Mutating a nanobody against a bacterial methylmalonyl-CoA epimerase

The surface this nanobody covers runs from the end of a strand, through a loop rich in proline and aspartate, and onto a helix, with a second loop alongside. It belongs to a bacterial methylmalonyl-CoA epimerase, and it mixes small nonpolar side chains with exposed charges.

Target sequence: MIKKIAHIAIAVNSVAEAAGFYAQQLGLKLTGKETVPHRKVTVGFIQLGETKIELVQPDAPDAPVARFLAERGPGLHHICFEVDDIEAEFQRLKDAGVRIVDPAPQPGADGTKAFFIHPKATGGVLIELSQKVQVLP

Starting nanobody: EVQLVESGGGLVQTGGSLRLSCTASGSISNFFAMGWYRQVPGTQYELVAGIIAGGGINYEDSVKGRFTISRDNAKNTLYLQMNSLKPEDTGMYYCAGLLDGSSKVSWGQGTQVTVSS

Co-folded model of the target and the binder:
Amino acid sequence: MIKKIAHIAIAVNSVAEAAGFYAQQLGLKLTGKETVPHRKVTVGFIQLGETKIELVQPDAPDAPVARFLAERGPGLHHICFEVDDIEAEFQRLKDAGVRIVDPAPQPGADGTKAFFIHPKATGGVLIELSQKVQVLP
Amino acid sequence: EVQLVESGGGLVQTGGSLRLSCTASGSISNFFAMGWYRQVPGTQYELVAGIIAGGGINYEDSVKGRFTISRDNAKNTLYLQMNSLKPEDTGMYYCAGLLDGSSKVSWGQGTQVTVSS
């Protein structure tokens, strides 16, 4: 079951550079930063109550977010919903014929497992589902 | 279509150094992102180091402090300086790049690095 909006992700060229506007003009500072090797990105977190903004920077030319940035520049990238059972939701959506980007739930940022639903299935929005699966320090 | 050509691979003993070069047929300043990847045959490609225009440099954890990625726009070349080489660094090394405005990564043909005991 979907529990909440876990985060809203914004594609950026640089976490450090992009975070400046949030801190200086909106009073929203970075609360953490993490590399996600399998997606080849670095993520800056801005916690905002029960949800967060994620600033997503590519670390390599083949990072999926690098293509978005090369073609479109910085901007809103995806929305993530937290679920209580990621494996059950993955299987349910797969059995329903929903087009899923990932072959299985993958390690995500902030101690999660996650997968993406393809925008063709959602009316054009890249949607991520995630579940917290470990506690990070 | 931009072409990427690697050079500088070879055989080196443990603890040795190599510098890999990647020359582009067009200007490397037009790449939004570039990087070095490696592969032992029959395995997945592994990112070694990446460099992003307007962003930072990233290294795979096992090479941090030993490898350095750099660009020389005047020589139109991307470099990977590899120091303190270990047998586990053995593999085929590929240069890759994503041109600004492009949706497809360009890949070189690779250069072999072999680190002996």

Structures and binding changes alike come from a computational model of the interface, and none is measured. Residues are numbered sequentially along each chain, not by an antibody scheme. Every mutation is in the binder and is made on the running best, initially the starting nanobody.

Trial 1. The predicted verdict on I to L at position 52 is reduced binding. The binder's I52, in CDR2, rests against target P58 and A60, but the variant cannot be placed reliably on the target. Leucine is just as large and nonpolar but branches farther from the backbone, so shape may matter here.

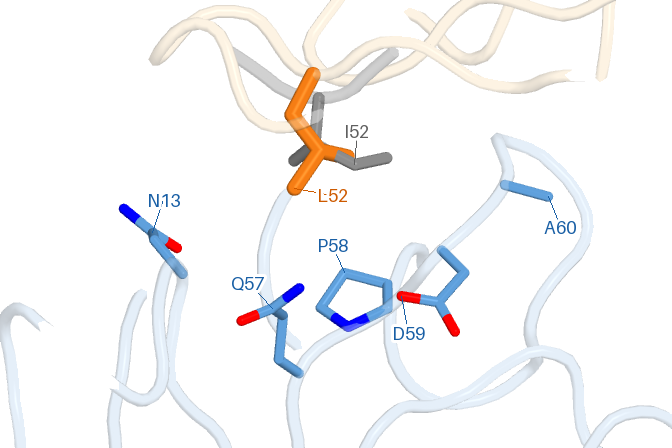
I to L at position 52, overlaid on the earlier pose near target P58, D59 and A60, with the old side chain gray, the new one orange and target residues blue. Here and below, any dashes link polar atoms that lie close in one sampled model; the description keeps to bonds found in a majority of the models.

Trial 2. A variant with M to R at position 34, G to I at 54, S to N at 102 and S to T at 103 is set against the running best, and its predicted binding is inferior. Of these binder residues, only S103 has a substantial contact, with target R67. The others graze the surface. The variant has no dependable pose, so the loss cannot be traced to one mutation.

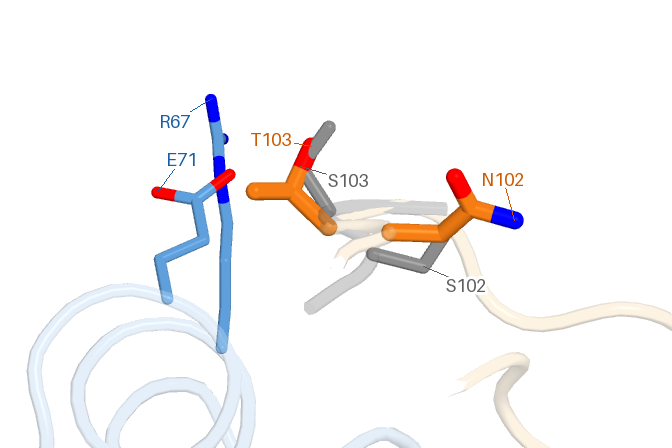
S to T at position 103 and S to N at 102, overlaid on the earlier pose beside target R67 and E71.

Trial 3. With F to Y at position 32, G to A at 54, G to D at 56 and G to V at 101, the binder is expected to bind less readily. Binder F32, in CDR1, lies against target N13, P58, A66, L69 and A70, while G101, in CDR3, forms a backbone-to-backbone hydrogen bond with target A70. The new pose is uncertain. Replacing three glycines could restrict the loops, but no mutation is tested separately here.

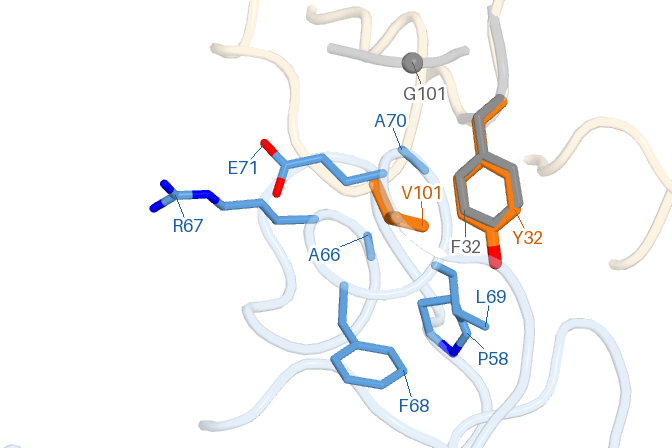
F to Y at position 32 and G to V at 101, overlaid on the earlier pose near target P58, A66, L69 and A70.

Trial 4. When I to W at position 52 and S to A at 103 are modeled, the complex is destabilized. One mutation puts a bulky ring where isoleucine meets target P58 and A60, and the other removes a hydroxyl beside target R67. With no trustworthy pose, either could be responsible.

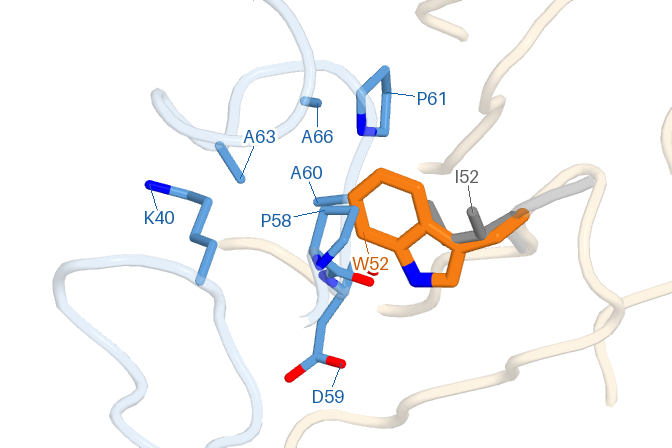
I to W at position 52, overlaid on the earlier pose near target P58, A60 and P61.

Trial 5. According to the prediction, the variant with L to F at position 98 binds worse than the running best. Binder L98, in CDR3, sits against target P61, A66 and A70. Phenylalanine keeps the nonpolar character, yet the model finds no convincing placement. A larger, rigid ring may fit poorly between the target's loop and helix.

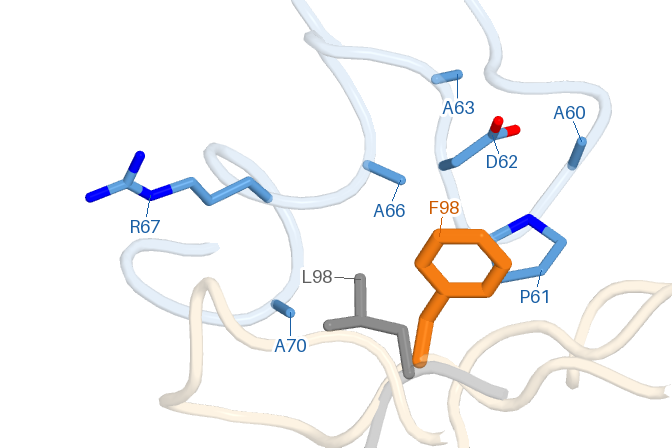
L to F at position 98, overlaid on the earlier pose near target P61, A66 and A70.

Trial 6. For M to Y at position 34 with S to L at 103, the computed verdict is weaker binding. Binder M34 only brushes target P61, and S103 adjoins target R67. Both replacements add bulk, but the variant's position is too uncertain to show whether either causes crowding.

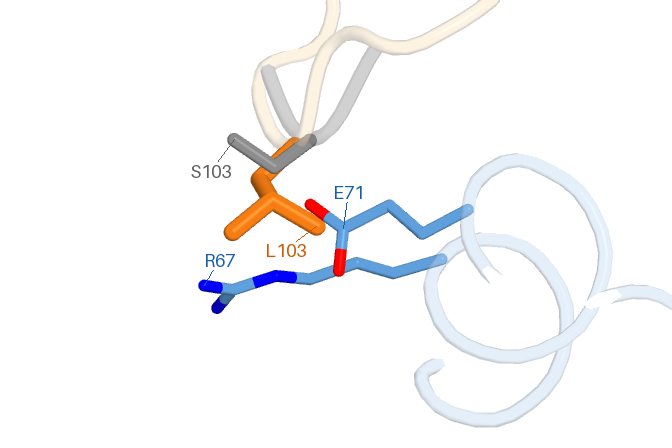
S to L at position 103, overlaid on the earlier pose beside target R67 and E71.

Trial 7. A variant combining A to S at position 33, N to D at 58, L to T at 98 and S to G at 103 is compared with the running best, and its modeled binding is poorer. Binder A33 and L98 both meet target P61, and both become more polar. Binder N58 touches target D59, so an aspartate there could be repelled, while glycine at 103 leaves no side chain for target R67. Without a reliable pose, these explanations remain guesses.

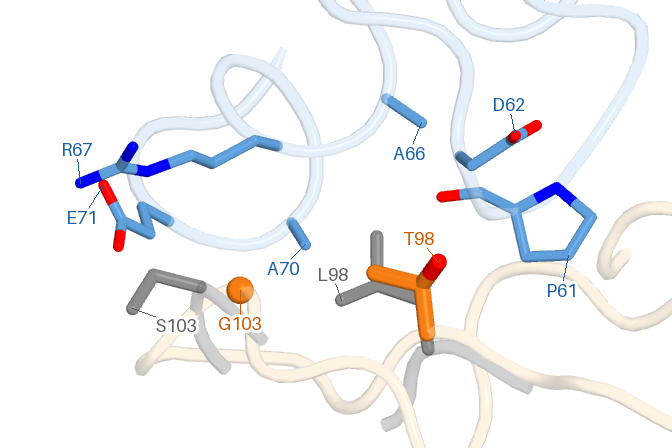
L to T at position 98 and S to G at 103, overlaid on the earlier pose near target P61, A66, R67 and A70.

Trial 8. With F to Y at position 32 alone, the binder is expected to bind more readily. The ring keeps its contacts with target N13, P58, A66, L69 and A70, and a hydrogen bond to N13 appears. Tyrosine seems to suit a nonpolar patch with a polar edge. This suggests that the loss in trial 3 came from the other mutations or from the combination. The variant becomes the running best.

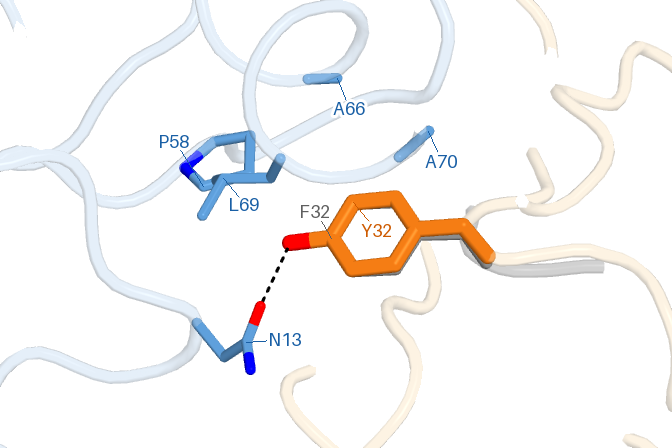
F to Y at position 32, with target N13, P58, A66, L69 and A70.

Trial 9. When G to R at position 56 and N to V at 58 are modeled, the complex is greatly stabilized. Binder G56 has no lasting contact, whereas R56 forms a salt bridge with target D59, lies along Q57 and hydrogen-bonds to the backbone of N13 and P58. Arginine's positive tip suits both a carboxylate and backbone oxygens. Binder V58 touches target D59 more lightly than N58 did. Elsewhere, binder Y37 gains a hydrogen bond to the backbone of target D62, binder A53 meets target N13, and binder L98 loses target P61. The arginine is the likelier source of the gain, though it is not tested alone. Both mutations are carried forward.

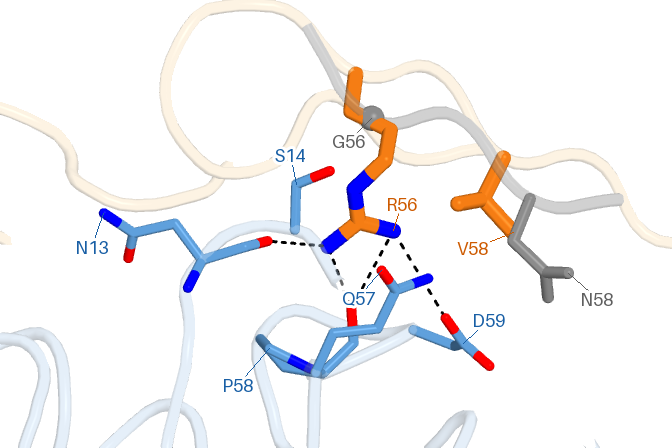
G to R at position 56 and N to V at 58, with target N13, Q57, P58 and D59.

Trial 10. According to the prediction, the variant with G to S at position 55, L to P at 99, D to K at 100 and S to G at 102 binds better than the running best. Binder position 55 still has no consistent contact, the other three still only skim the target helix around A70, and binder Y32 loses target P58. The contacts do not explain the gain, which might reflect CDR3 shape or charge. All four mutations join the running best.

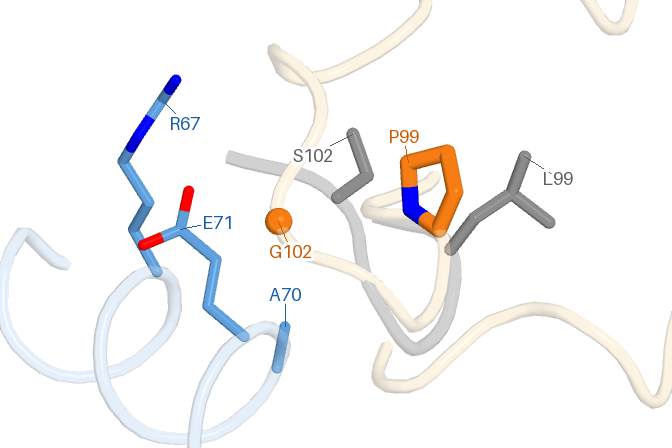
S to G at position 102 and L to P at 99, near target R67, A70 and E71.

Trial 11. The predicted verdict on I to W at position 52, now on its own, is reduced binding. Tryptophan keeps isoleucine's contacts with target P58, D59 and A60 and also reaches P61, but binder A53 loses target N13. Wider contact need not mean a better fit. Since leucine also fares worse, the site appears to favor isoleucine's particular shape.

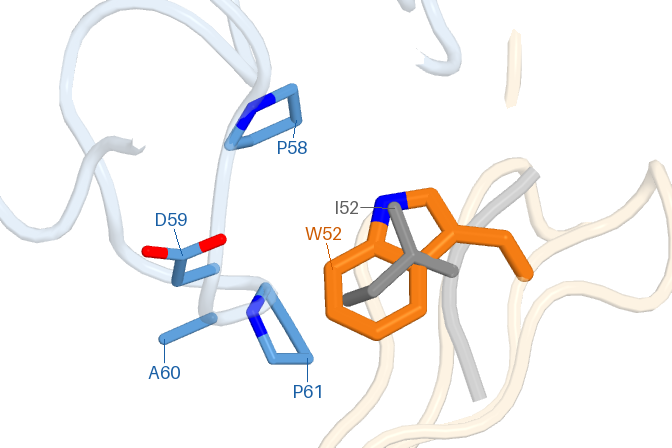
I to W at position 52, with target P58, D59, A60 and P61.

Trial 12. A variant with M to V at position 34 and A to L at 53 is set against the running best, and its computed binding is inferior. Binder position 34 still just grazes target P61, position 53 still meets target N13, and binder Y32 regains target P58. These contacts do not account for the loss. Position 34 usually faces a nanobody's core, so an internal effect is possible.

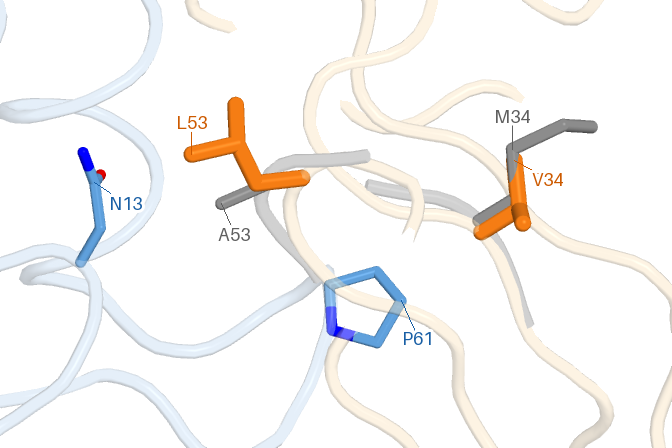
A to L at position 53 and M to V at 34, with target N13 and P61.

Trial 13. With G to N at position 101, the binder is expected to bind about as before. The hydrogen bond to target A70 persists, probably because it uses only backbone atoms, and the new side chain adds no contact. The running best keeps its glycine.

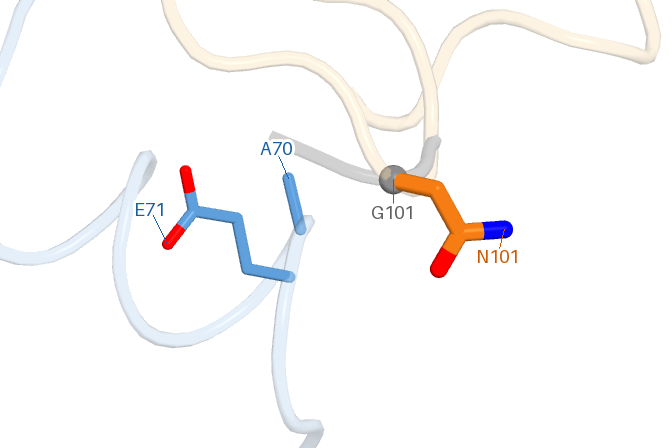
G to N at position 101, beside target A70 and E71.

Trial 14. When A to H at position 53 and V to I at 105 are modeled, the complex is essentially unaffected. Binder H53 adds a hydrogen bond to target N13, and I105 sits against target D62 as valine did. An exposed hydrogen bond may do little more than replace one with water. Neither mutation is kept.

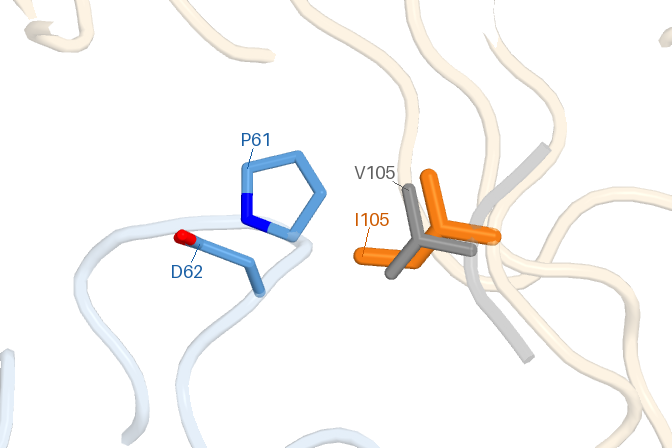
V to I at position 105, beside target P61 and D62.

Trial 15. According to the prediction, the variant with R to G at position 56 and G to K at 101 binds far worse than the running best. Binder G56 loses the salt bridge to target D59, the contact with Q57 and the hydrogen bonds to N13 and P58, and the pose shifts. Binder K101 retains the backbone bond to target A70. Together with trial 9, this points to the arginine, although lysine may contribute. Both mutations are dropped.

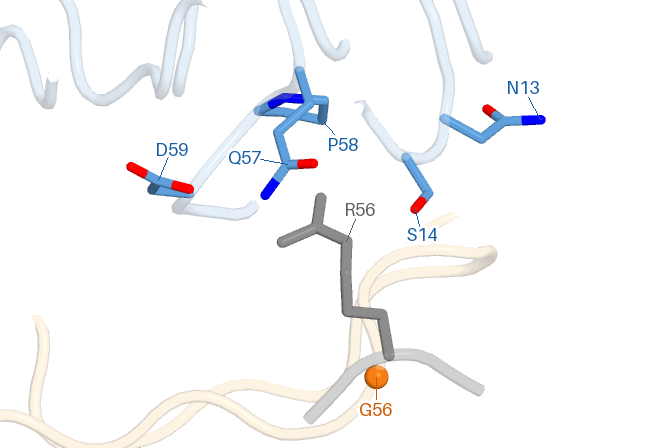
R to G at position 56, with target N13, Q57, P58 and D59.

The best design overall comes from trial 10 and combines the mutations of trials 8, 9 and 10. Its interface is modeled with confidence, and its predicted binding is far better than that of the start.

Final nanobody: EVQLVESGGGLVQTGGSLRLSCTASGSISNFYAMGWYRQVPGTQYELVAGIIAGSRIVYEDSVKGRFTISRDNAKNTLYLQMNSLKPEDTGMYYCAGLPKGGSKVSWGQGTQVTVSS

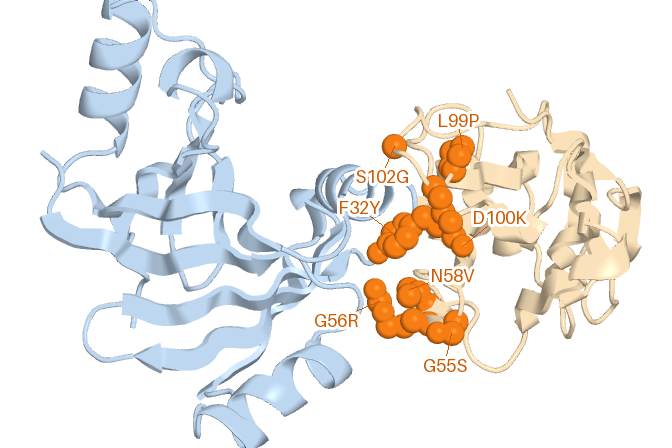
The final complex, with the target pale blue, the binder pale orange and side chains that differ from the start as orange spheres.

For this target, the predictions favor arginine at binder position 56, reaching target D59 and nearby backbone, and tyrosine at 32, covering target A66, L69 and A70 while hydrogen-bonding to N13. They favor isoleucine at 52 against target P58 to A60, and leucine at 98 against the helix. Binder A33, Y37, L47 and V105 complete the largely nonpolar cover over target A60 to D62, with Y37 also hydrogen-bonding to D62, though none is tested alone. Position 101 contributes its backbone and accepts glycine or asparagine. The predictions argue against leucine or tryptophan at 52, phenylalanine at 98 and, most likely, giving up the arginine at 56.